The target was a DUF1579 domain-containing protein from unclassified Acidobacteriota, possibly just one domain of it: MNPTTEHQWLTRLVGDWTFSLPAPKIDDARVTTIEGTETYRALGPLWVIGDAVAPLADGGLSESRMALGWDPQRRRFVGTRILSTTPSLWVYDGEGDPDGRRLRLYTEGPATEGATHSEPLLDVIAFVDANSRTLTRHTKAADGSWTAVLTVEYRRR

The starting nanobody, numbered sequentially along the chain, was: QVQLVESGGGSVQAGGSLRLSCAASGQTSSVYAYGWFRQAPGKEREGVAALLTFNGSGYYADSVKGRFTVSLDNAKNTVYLQMNSLKPEDTALYYCAAKRHSLPSSKRNGGFDYWGQGTQVTVSA

In silico complex, binder last:
């Protein structure tokens, strides 16, 4: 099968990335960030696989794997996310924005560590440029709108 | 909106333990972090501990490391602060707080938007 434009769009992720998000500030004298790495590689012309590593506050490591593709029959982006710290499987179903900068990935799963219930979640990958992107997780508010609750900033190495 | 109600404060002798509870309600799935803060008479409010909800990581002020543990019970939407080996200098009004967004913030209080009314902890020598 030949790759479509959507399969080709996903290759923008390929490469080595560093990422960051702020740690909670508990005193005025210290500002810290949580920093990690993520490497995306192509799996043939139809899939990209991202592996990430980040430190945990207790000195251990969190590892994750993303797999992203495009199903031309359904006309949807598809994928999964797994983490070393939870048995949950997030299954993505998504769409690109018309401007070509954002990929909206809908899923259901636990919103917080240790949660036993699933809820609707939206993860948005947004490119600022070829070397900078964000991933923003949203939860659904009572009025049905999406509320951003976690933003991770990525930079290409 | 997120509402926070603390409980579990009280009096204890030095070396003792207490567990504070913070019942959270409302849009709790949108909370990025919970925090515990304290204020002793005549002093500024200071951060004690914080917990990131998405991975459960706890962060602690140096003065309480190894003695205090923050945790979250997702089923009850309740944040705990387990305080062990208490000292008279731990005497303060303890507040629970919540932060709804991970983006960097210039707001005072580390970007914590929702606050409880506090629960008193008194540690006698």
């Amino acid at each position: 099968m030949n790759p479509t434009t959507e399969h080709q769009w996903l290759t923008r992720l390929v490469g080595d990335w560093t990422f960051s998000l702020p740690a909670p500030k508990i005193d005025d004298a210290r500002v810290t960030t949580i920093e990690g790495t993520e490497t995306y590689r192509a799996l043939g012309p139809l899939w990209v696989i991202g592996d990430a590593v980040a430190p945990l506050a207790d000195g251990g490591l969190s590892e994750s794997r993303m797999a992203l593709g495009w199903d031309p029959q359904r006309r949807r982006f598809v994928g999964t996310r797994i983490l070393s710290t939870t048995p949950s499987l997030w299954v993505y179903d998504g769409e690109g924005d018309p401007d070509g900068r954002r990929l909206r990935l809908y899923t259901e799963g636990p919103a917080t560590e240790g949660a036993t219930h699933s809820e609707p979640l939206l993860d948005v990958i947004a490119f600022v440029d070829a070397n900078s992107r964000t991933l923003t997780r949203h939860t659904k508010a009572a009025d049905g709108s999406w509320t951003a609750v976690l933003t991770v900033e990525y930079r290409r190495r | 909106q997120v509402q926070l109600v603390e409980s579990g404060g009280g009096s204890v002798q030095a070396g003792g333990s207490l567990r504070l509870s913070c019942a959270a309600s409302g849009q709790t799935s949108s909370v990025y972090a919970y925090g515990w803060f304290r204020q002793a008479p005549g002093k500024e409010r200071e951060g004690v501990a914080a917990l990131l909800t998405f991975n459960g990581s706890g962060y602690y002020a140096d003065s309480v490391k190894g003695r205090f543990t923050v945790s979250l019970d997702n089923a009850k939407n309740t944040v705990y602060l387990q305080m062990n080996s208490l000292k008279p200098e731990d005497t303060a009004l303890y507040y629970c707080a919540a932060k709804r967004h991970s983006l960097p913030s210039s707001k005072r209080n580390g970007g914590f938007d929702y606050w409880g009314q506090g629960t008193q902890v008194t540690v006698s020598a």

All structures and effects on binding here are a model's predictions, plausible estimates rather than measurements.

L103S, in CDR3 of the nanobody, was predicted to boost binding. The leucine had rested against target T151, whereas the serine made no lasting contact. Next door, however, binder S102 gained a backbone hydrogen bond with target V149. Shedding the bulky side chain may have let the loop settle against that strand. This variant became the template.

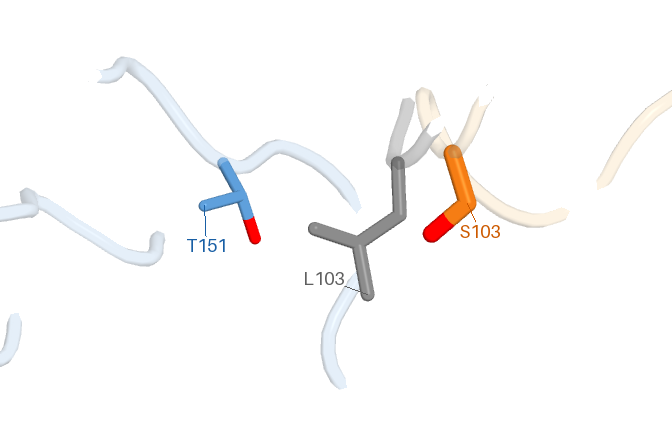
L103S beside target T151, with the old side chain in gray, the new one in orange and the target in blue. Only one of the repeated predictions is pictured each time, with dashes for its possible hydrogen bonds; the text counts only contacts that most of the models share.

F54Y, in CDR2, was expected to give a much weaker binder. The phenylalanine had lain against target L21 and L150, but the tyrosine left both and only grazed target E113. Binder T53 also lost its backbone hydrogen bond to E113. The added hydroxyl was probably hard to accommodate against the leucines, where nonpolar side chains offer it no partner.

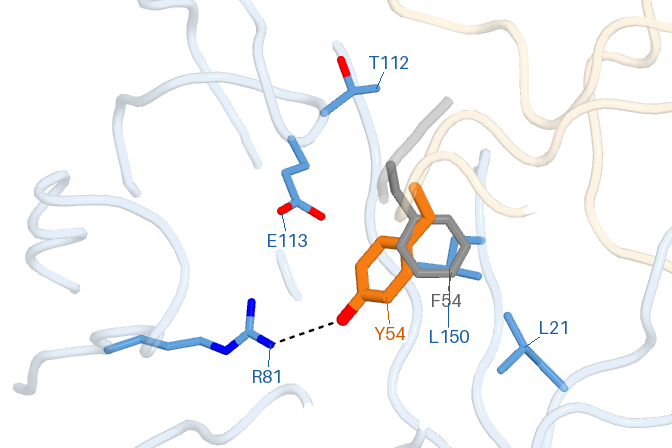
F54Y with target L21, R81, T112, E113 and L150.

The CDR3 pair K107G+N109D was predicted to strengthen binding. Neither original residue had held a steady contact. Afterwards G107 brushed target K25, D109 still had no partner, and framework D62 sat near the like-charged target D27. These contacts hardly explained the gain. Less positive charge near K25 might have helped, but neither substitution could be credited alone. Both were carried into the template.

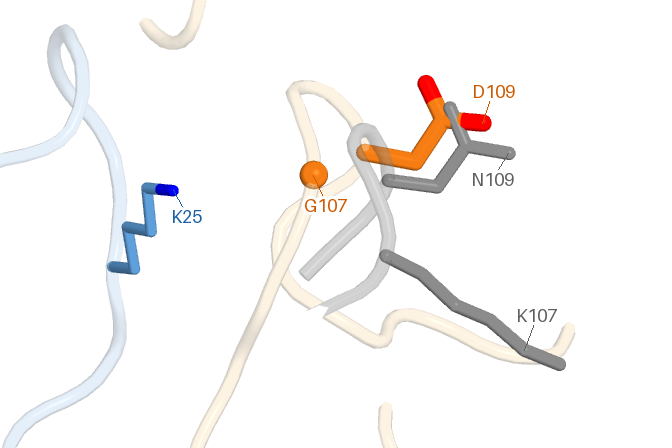
K107G+N109D with target K25.

With S102E, predicted binding fell sharply. This CDR3 serine had hydrogen-bonded to the backbone of target V149 and T151 while sitting against L150, and the glutamate kept none of that. CDR1 shifted too: binder S29 and S30 lost hydrogen bonds to target E119 and T139, and binder Y32 traded packing on target L21 for P22. New CDR2 contacts with target E113 did not compensate. A long side chain seemed unable to fit so close to the strand.

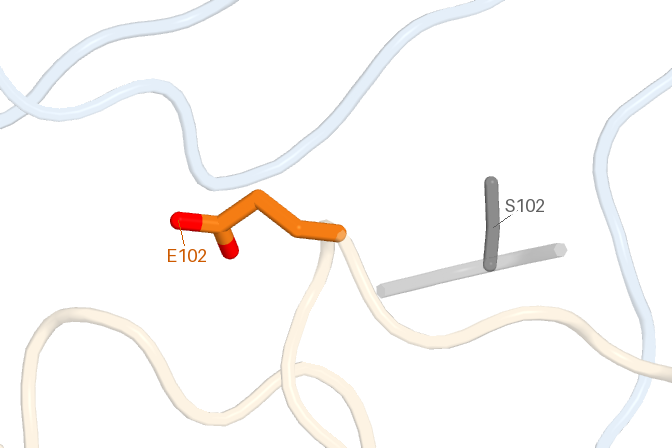
S102E, with the old binder overlaid on the new pose and no target residue near enough to be drawn.

S106K left predicted binding essentially unchanged. The CDR3 serine had only skimmed target K25, and the lysine found no regular partner. With so little contact at stake, the position could presumably take a long, charged side chain pointing into solvent. The template kept its serine.

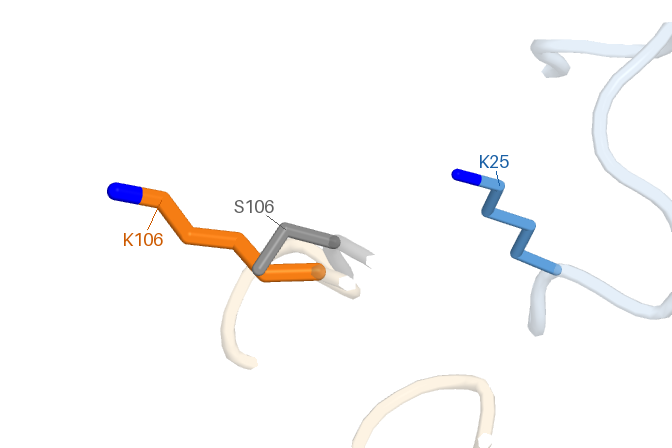
S106K with target K25.

The L52Q variant was expected to be a far weaker binder. Glutamine still lay against target P24, as this CDR2 leucine had, and binder Y59 picked up target I34. But the neighboring binder T53 lost its hold on target T112 and E113, and binder S30 lost its hydrogen bond to target T139. A polar amide was likely a poor partner for the proline ring, and accommodating it may have displaced the loop.

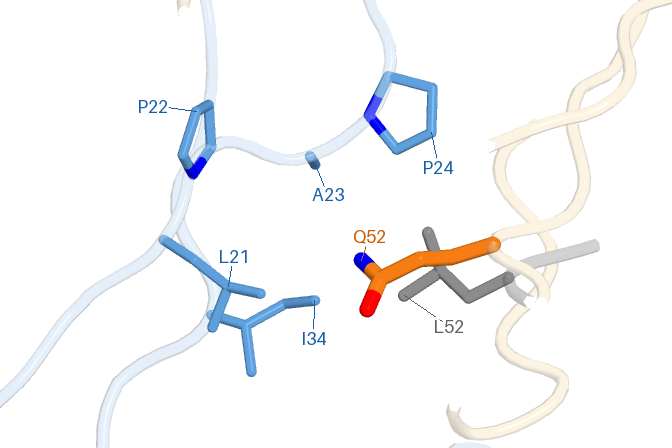
L52Q with target L21, P22, A23, P24 and I34.

A33I+S57E was predicted to diminish binding greatly. In the template, A33 of CDR1 had lightly touched target P24, and S57 of CDR2 had rested on target A57. The variant could not be placed reliably on the target, so there were no new contacts to read. Either larger side chain could have crowded a spot previously filled by a small one.

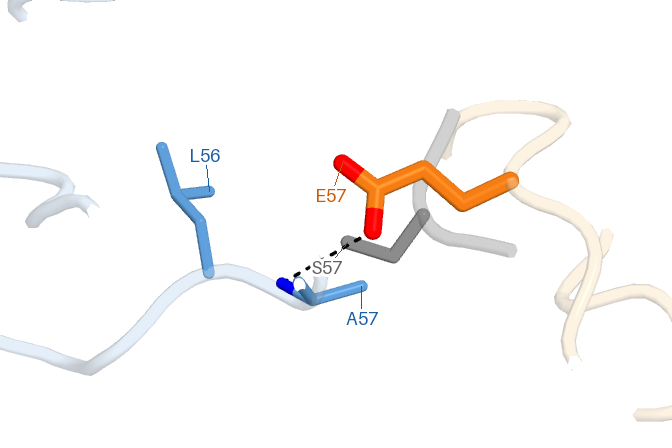
S57E with target L56 and A57.

F54H+S57K, both in CDR2, also made for a much weaker predicted binder, with no trustworthy binding mode. It put a polar ring where phenylalanine had covered target L21 and L150, and a long, charged chain where serine had met target A57. Given the tyrosine result, the histidine was a reasonable suspect, though the lysine could have contributed.

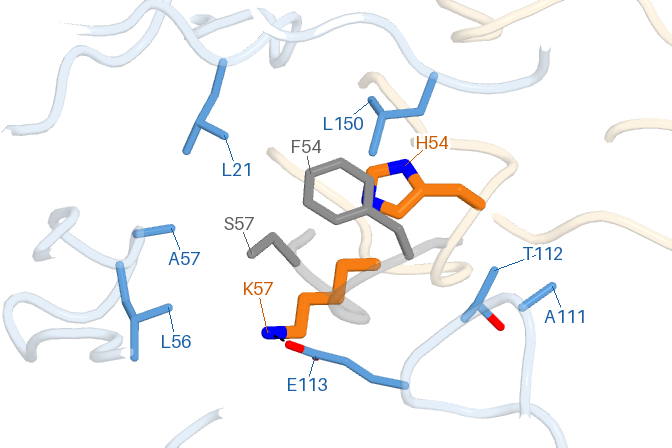
F54H+S57K with target residues including L21, A57 and L150.

For S57T+Y59E, the prediction was a large loss of binding. Binder Y59 had spanned target A23, P24 and A57, while the glutamate reached only A23. The threonine met target I34 instead of A57. Elsewhere, binder F54 came off target L21 and binder S30 lost its bond to target T139. Giving up the broad aromatic face in CDR2 plausibly loosened the fit, but its effect was not separated from the threonine's.

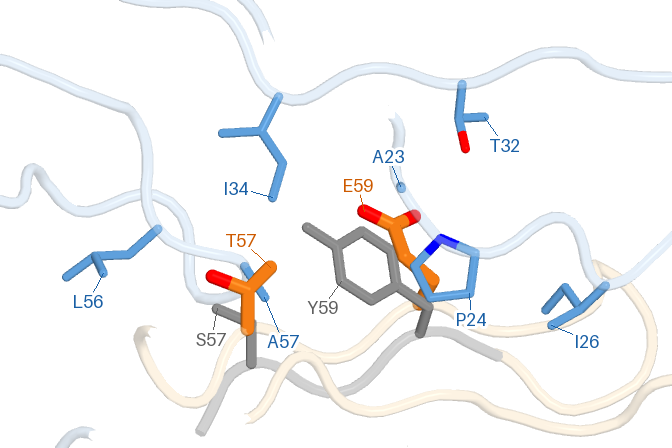
S57T+Y59E with target residues including A23, P24, I34 and A57.

S102W was predicted to weaken binding severely. The serine's close fit along target V149, L150 and T151 gave way to a complex too uncertain to interpret. Tryptophan and glutamate differ greatly in chemistry, yet both are much larger than serine and lack its hydroxyl. That pointed to size and short-range hydrogen bonding as the likely requirements here.

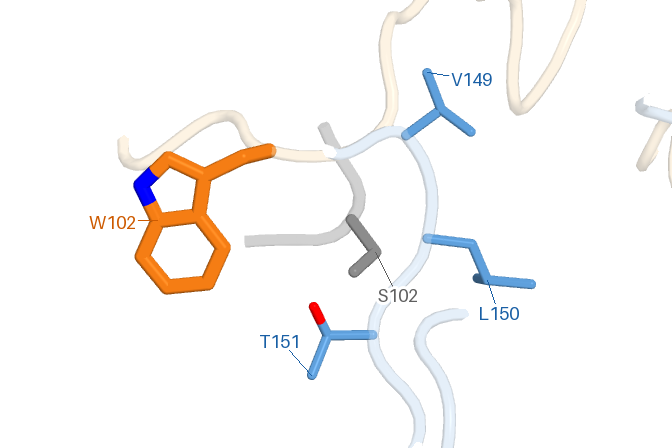
S102W with target V149, L150 and T151.

The combination S57Y+S102K was expected to bind far more weakly. It replaced the serine against target A57 and the serine along the V149 to T151 strand, and no convincing arrangement emerged. Lysine fitted the pattern of large residues faring badly at binder position 102, so the result said little about the tyrosine itself.

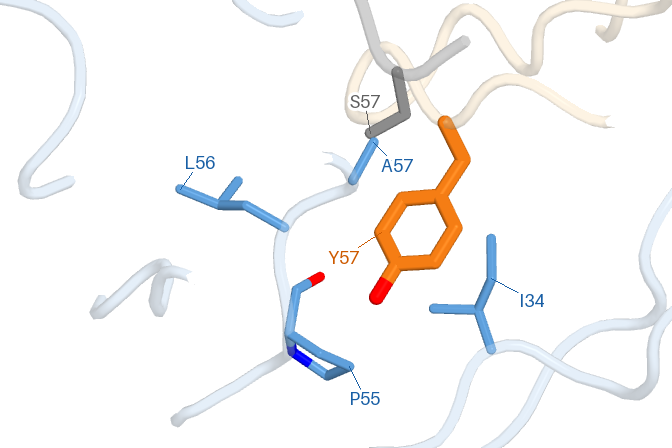
S57Y with target I34, P55, L56 and A57.

N55K+S105D was predicted to diminish binding substantially. In CDR3, S105 had leaned on target K25, and the aspartate formed a salt bridge with it and touched target V31. In CDR2, K55 grazed target L56 and E113 as the asparagine had, along with target S62. Meanwhile binder S30 lost target T139 and binder Y59 lost target A57. The new salt bridge was evidently not enough, though which substitution did the harm remained open.

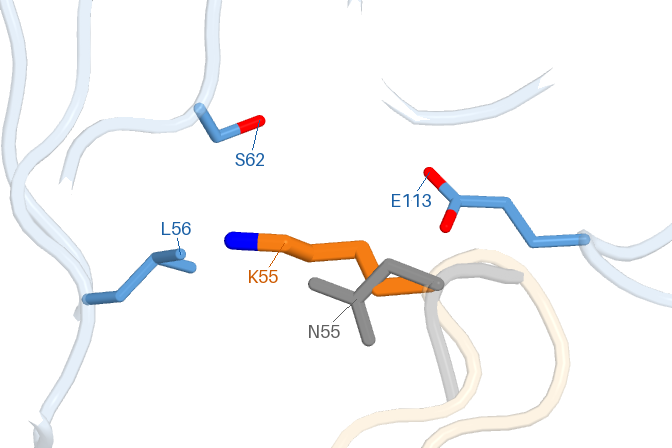
N55K with target L56, S62 and E113.

F54D gave a far weaker predicted binder. The ring that had covered target L21 and L150 was replaced by a short carboxylate, and the nanobody no longer docked with any certainty. Aspartate both removes hydrophobic surface and is costly to strip of water, which probably made it a bad match for the leucines.

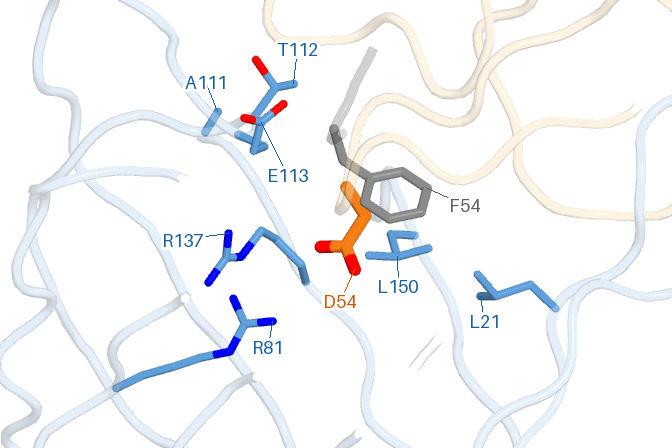
F54D with target residues including L21, R81, R137 and L150.

N55D was expected to make a weaker binder, though the drop was less severe. The asparagine had been in slight contact with target L56 and E113, and the aspartate kept only the latter. Since the two side chains are nearly the same shape, repulsion from the E113 carboxylate was a plausible cause. The earlier lysine, tested only in a pair, gave no evidence that a positive charge would help.

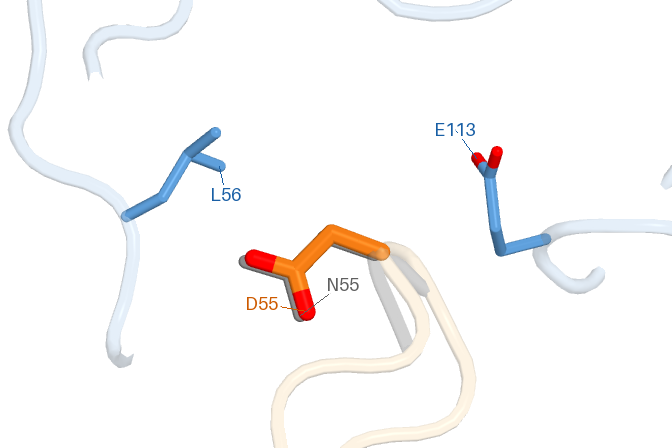
N55D with target L56 and E113.

Predicted binding also declined with F54L+S106R. Leucine kept target L150 but did not reach L21, and its backbone bonded to target E113, while binder T53 lost both E113 and T112. The arginine gave up the serine's faint touch on target K25. Because lysine had been tolerated at 106, the leucine was the likelier cause, suggesting that position 54 needed the ring's size and shape as well as its hydrophobicity.

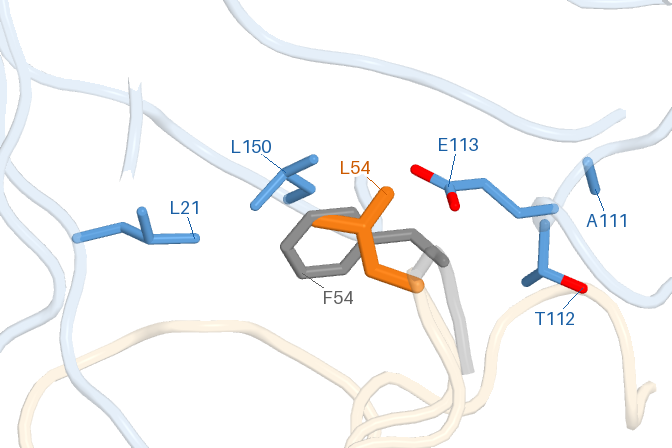
F54L with target L21, A111, T112, E113 and L150.

L52V was predicted to boost binding. Valine stayed against target P24, as leucine had, and binder H101 gained contact with target L150. There were apparent costs in the framework: G47 lost its backbone hydrogen bond to target I26, N74 left target G114, and K65 approached the like-charged target R30. Taken with the glutamine result, this suggested that a compact, nonpolar residue suited P24, although the contacts alone did not account for the gain. The substitution joined the template.

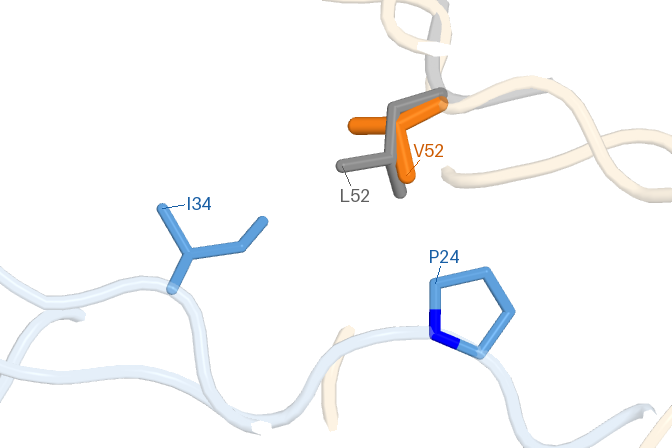
L52V with target P24 and I34.

The CDR1 substitution V31W was expected to yield a weaker binder. Valine had just reached target V149, and the tryptophan made no consistent contact despite its size. Binder S29 switched its hydrogen bond from target E119 to T139, with binder S30 taking over E119. Binder G47 regained target I26, but framework D62 lost a salt bridge to target R30. The extra bulk seemed to shift the nanobody without adding useful packing.

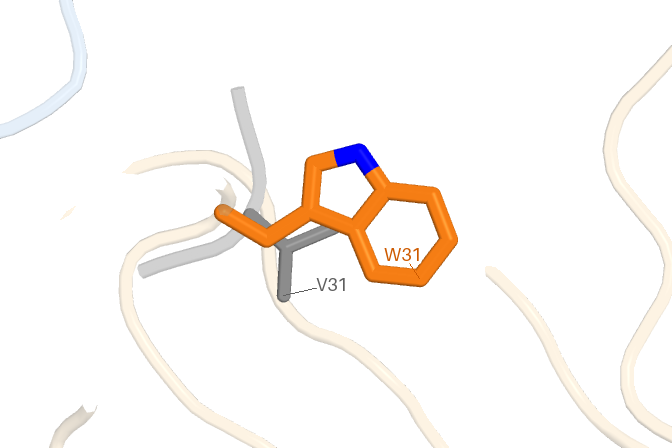
V31W, with no target residue close enough to be shown.

The best design overall carried L52V+L103S+K107G+N109D. It had a confidently modelled interface and was expected to be a much stronger binder than the starting nanobody.

Its sequence was: QVQLVESGGGSVQAGGSLRLSCAASGQTSSVYAYGWFRQAPGKEREGVAALVTFNGSGYYADSVKGRFTVSLDNAKNTVYLQMNSLKPEDTALYYCAAKRHSSPSSGRDGGFDYWGQGTQVTVSA

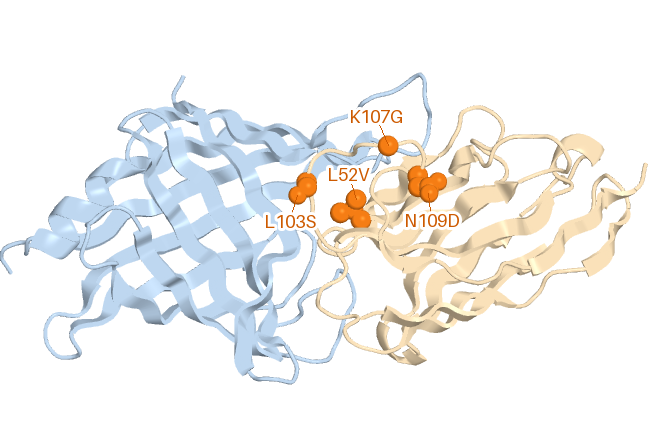
The whole final complex, with the target in pale blue, the nanobody in pale orange and the substituted side chains as orange spheres.

The predictions favored a binder that covered the target's hydrophobic surface and lay close along its strand. Binder Y32 and F54 shared target L21 and L150, with F54 also reaching I34, and no replacement tried matched phenylalanine. Target P24 was surrounded by binder A33, A50, V52, Y59 and F112. Among these, position 52 did best with a small, nonpolar side chain, and the aromatic Y59 appeared worth keeping.

Along target V149 to T151, the predictions favored a small hydrogen-bonding serine at binder position 102, flanked by H101 and by serine rather than leucine at 103. Polar anchors completed the modelled interface: binder T53 and N74 on target T112 and E113, and binder S29 on target E119 and T139. The later part of CDR3 was more permissive, tolerating lysine at 106 and benefiting from G107 and D109 together.

The predictions disfavored polar groups at binder positions 52 and 54, large residues at 102, tryptophan at 31 and an acid at 55. Every variant that enlarged S57 also fared badly, but always alongside another substitution, so serine there was only the cautious choice. Overall, the favored substitutions trimmed side chains or kept their size, while leaving the aromatic contacts in place.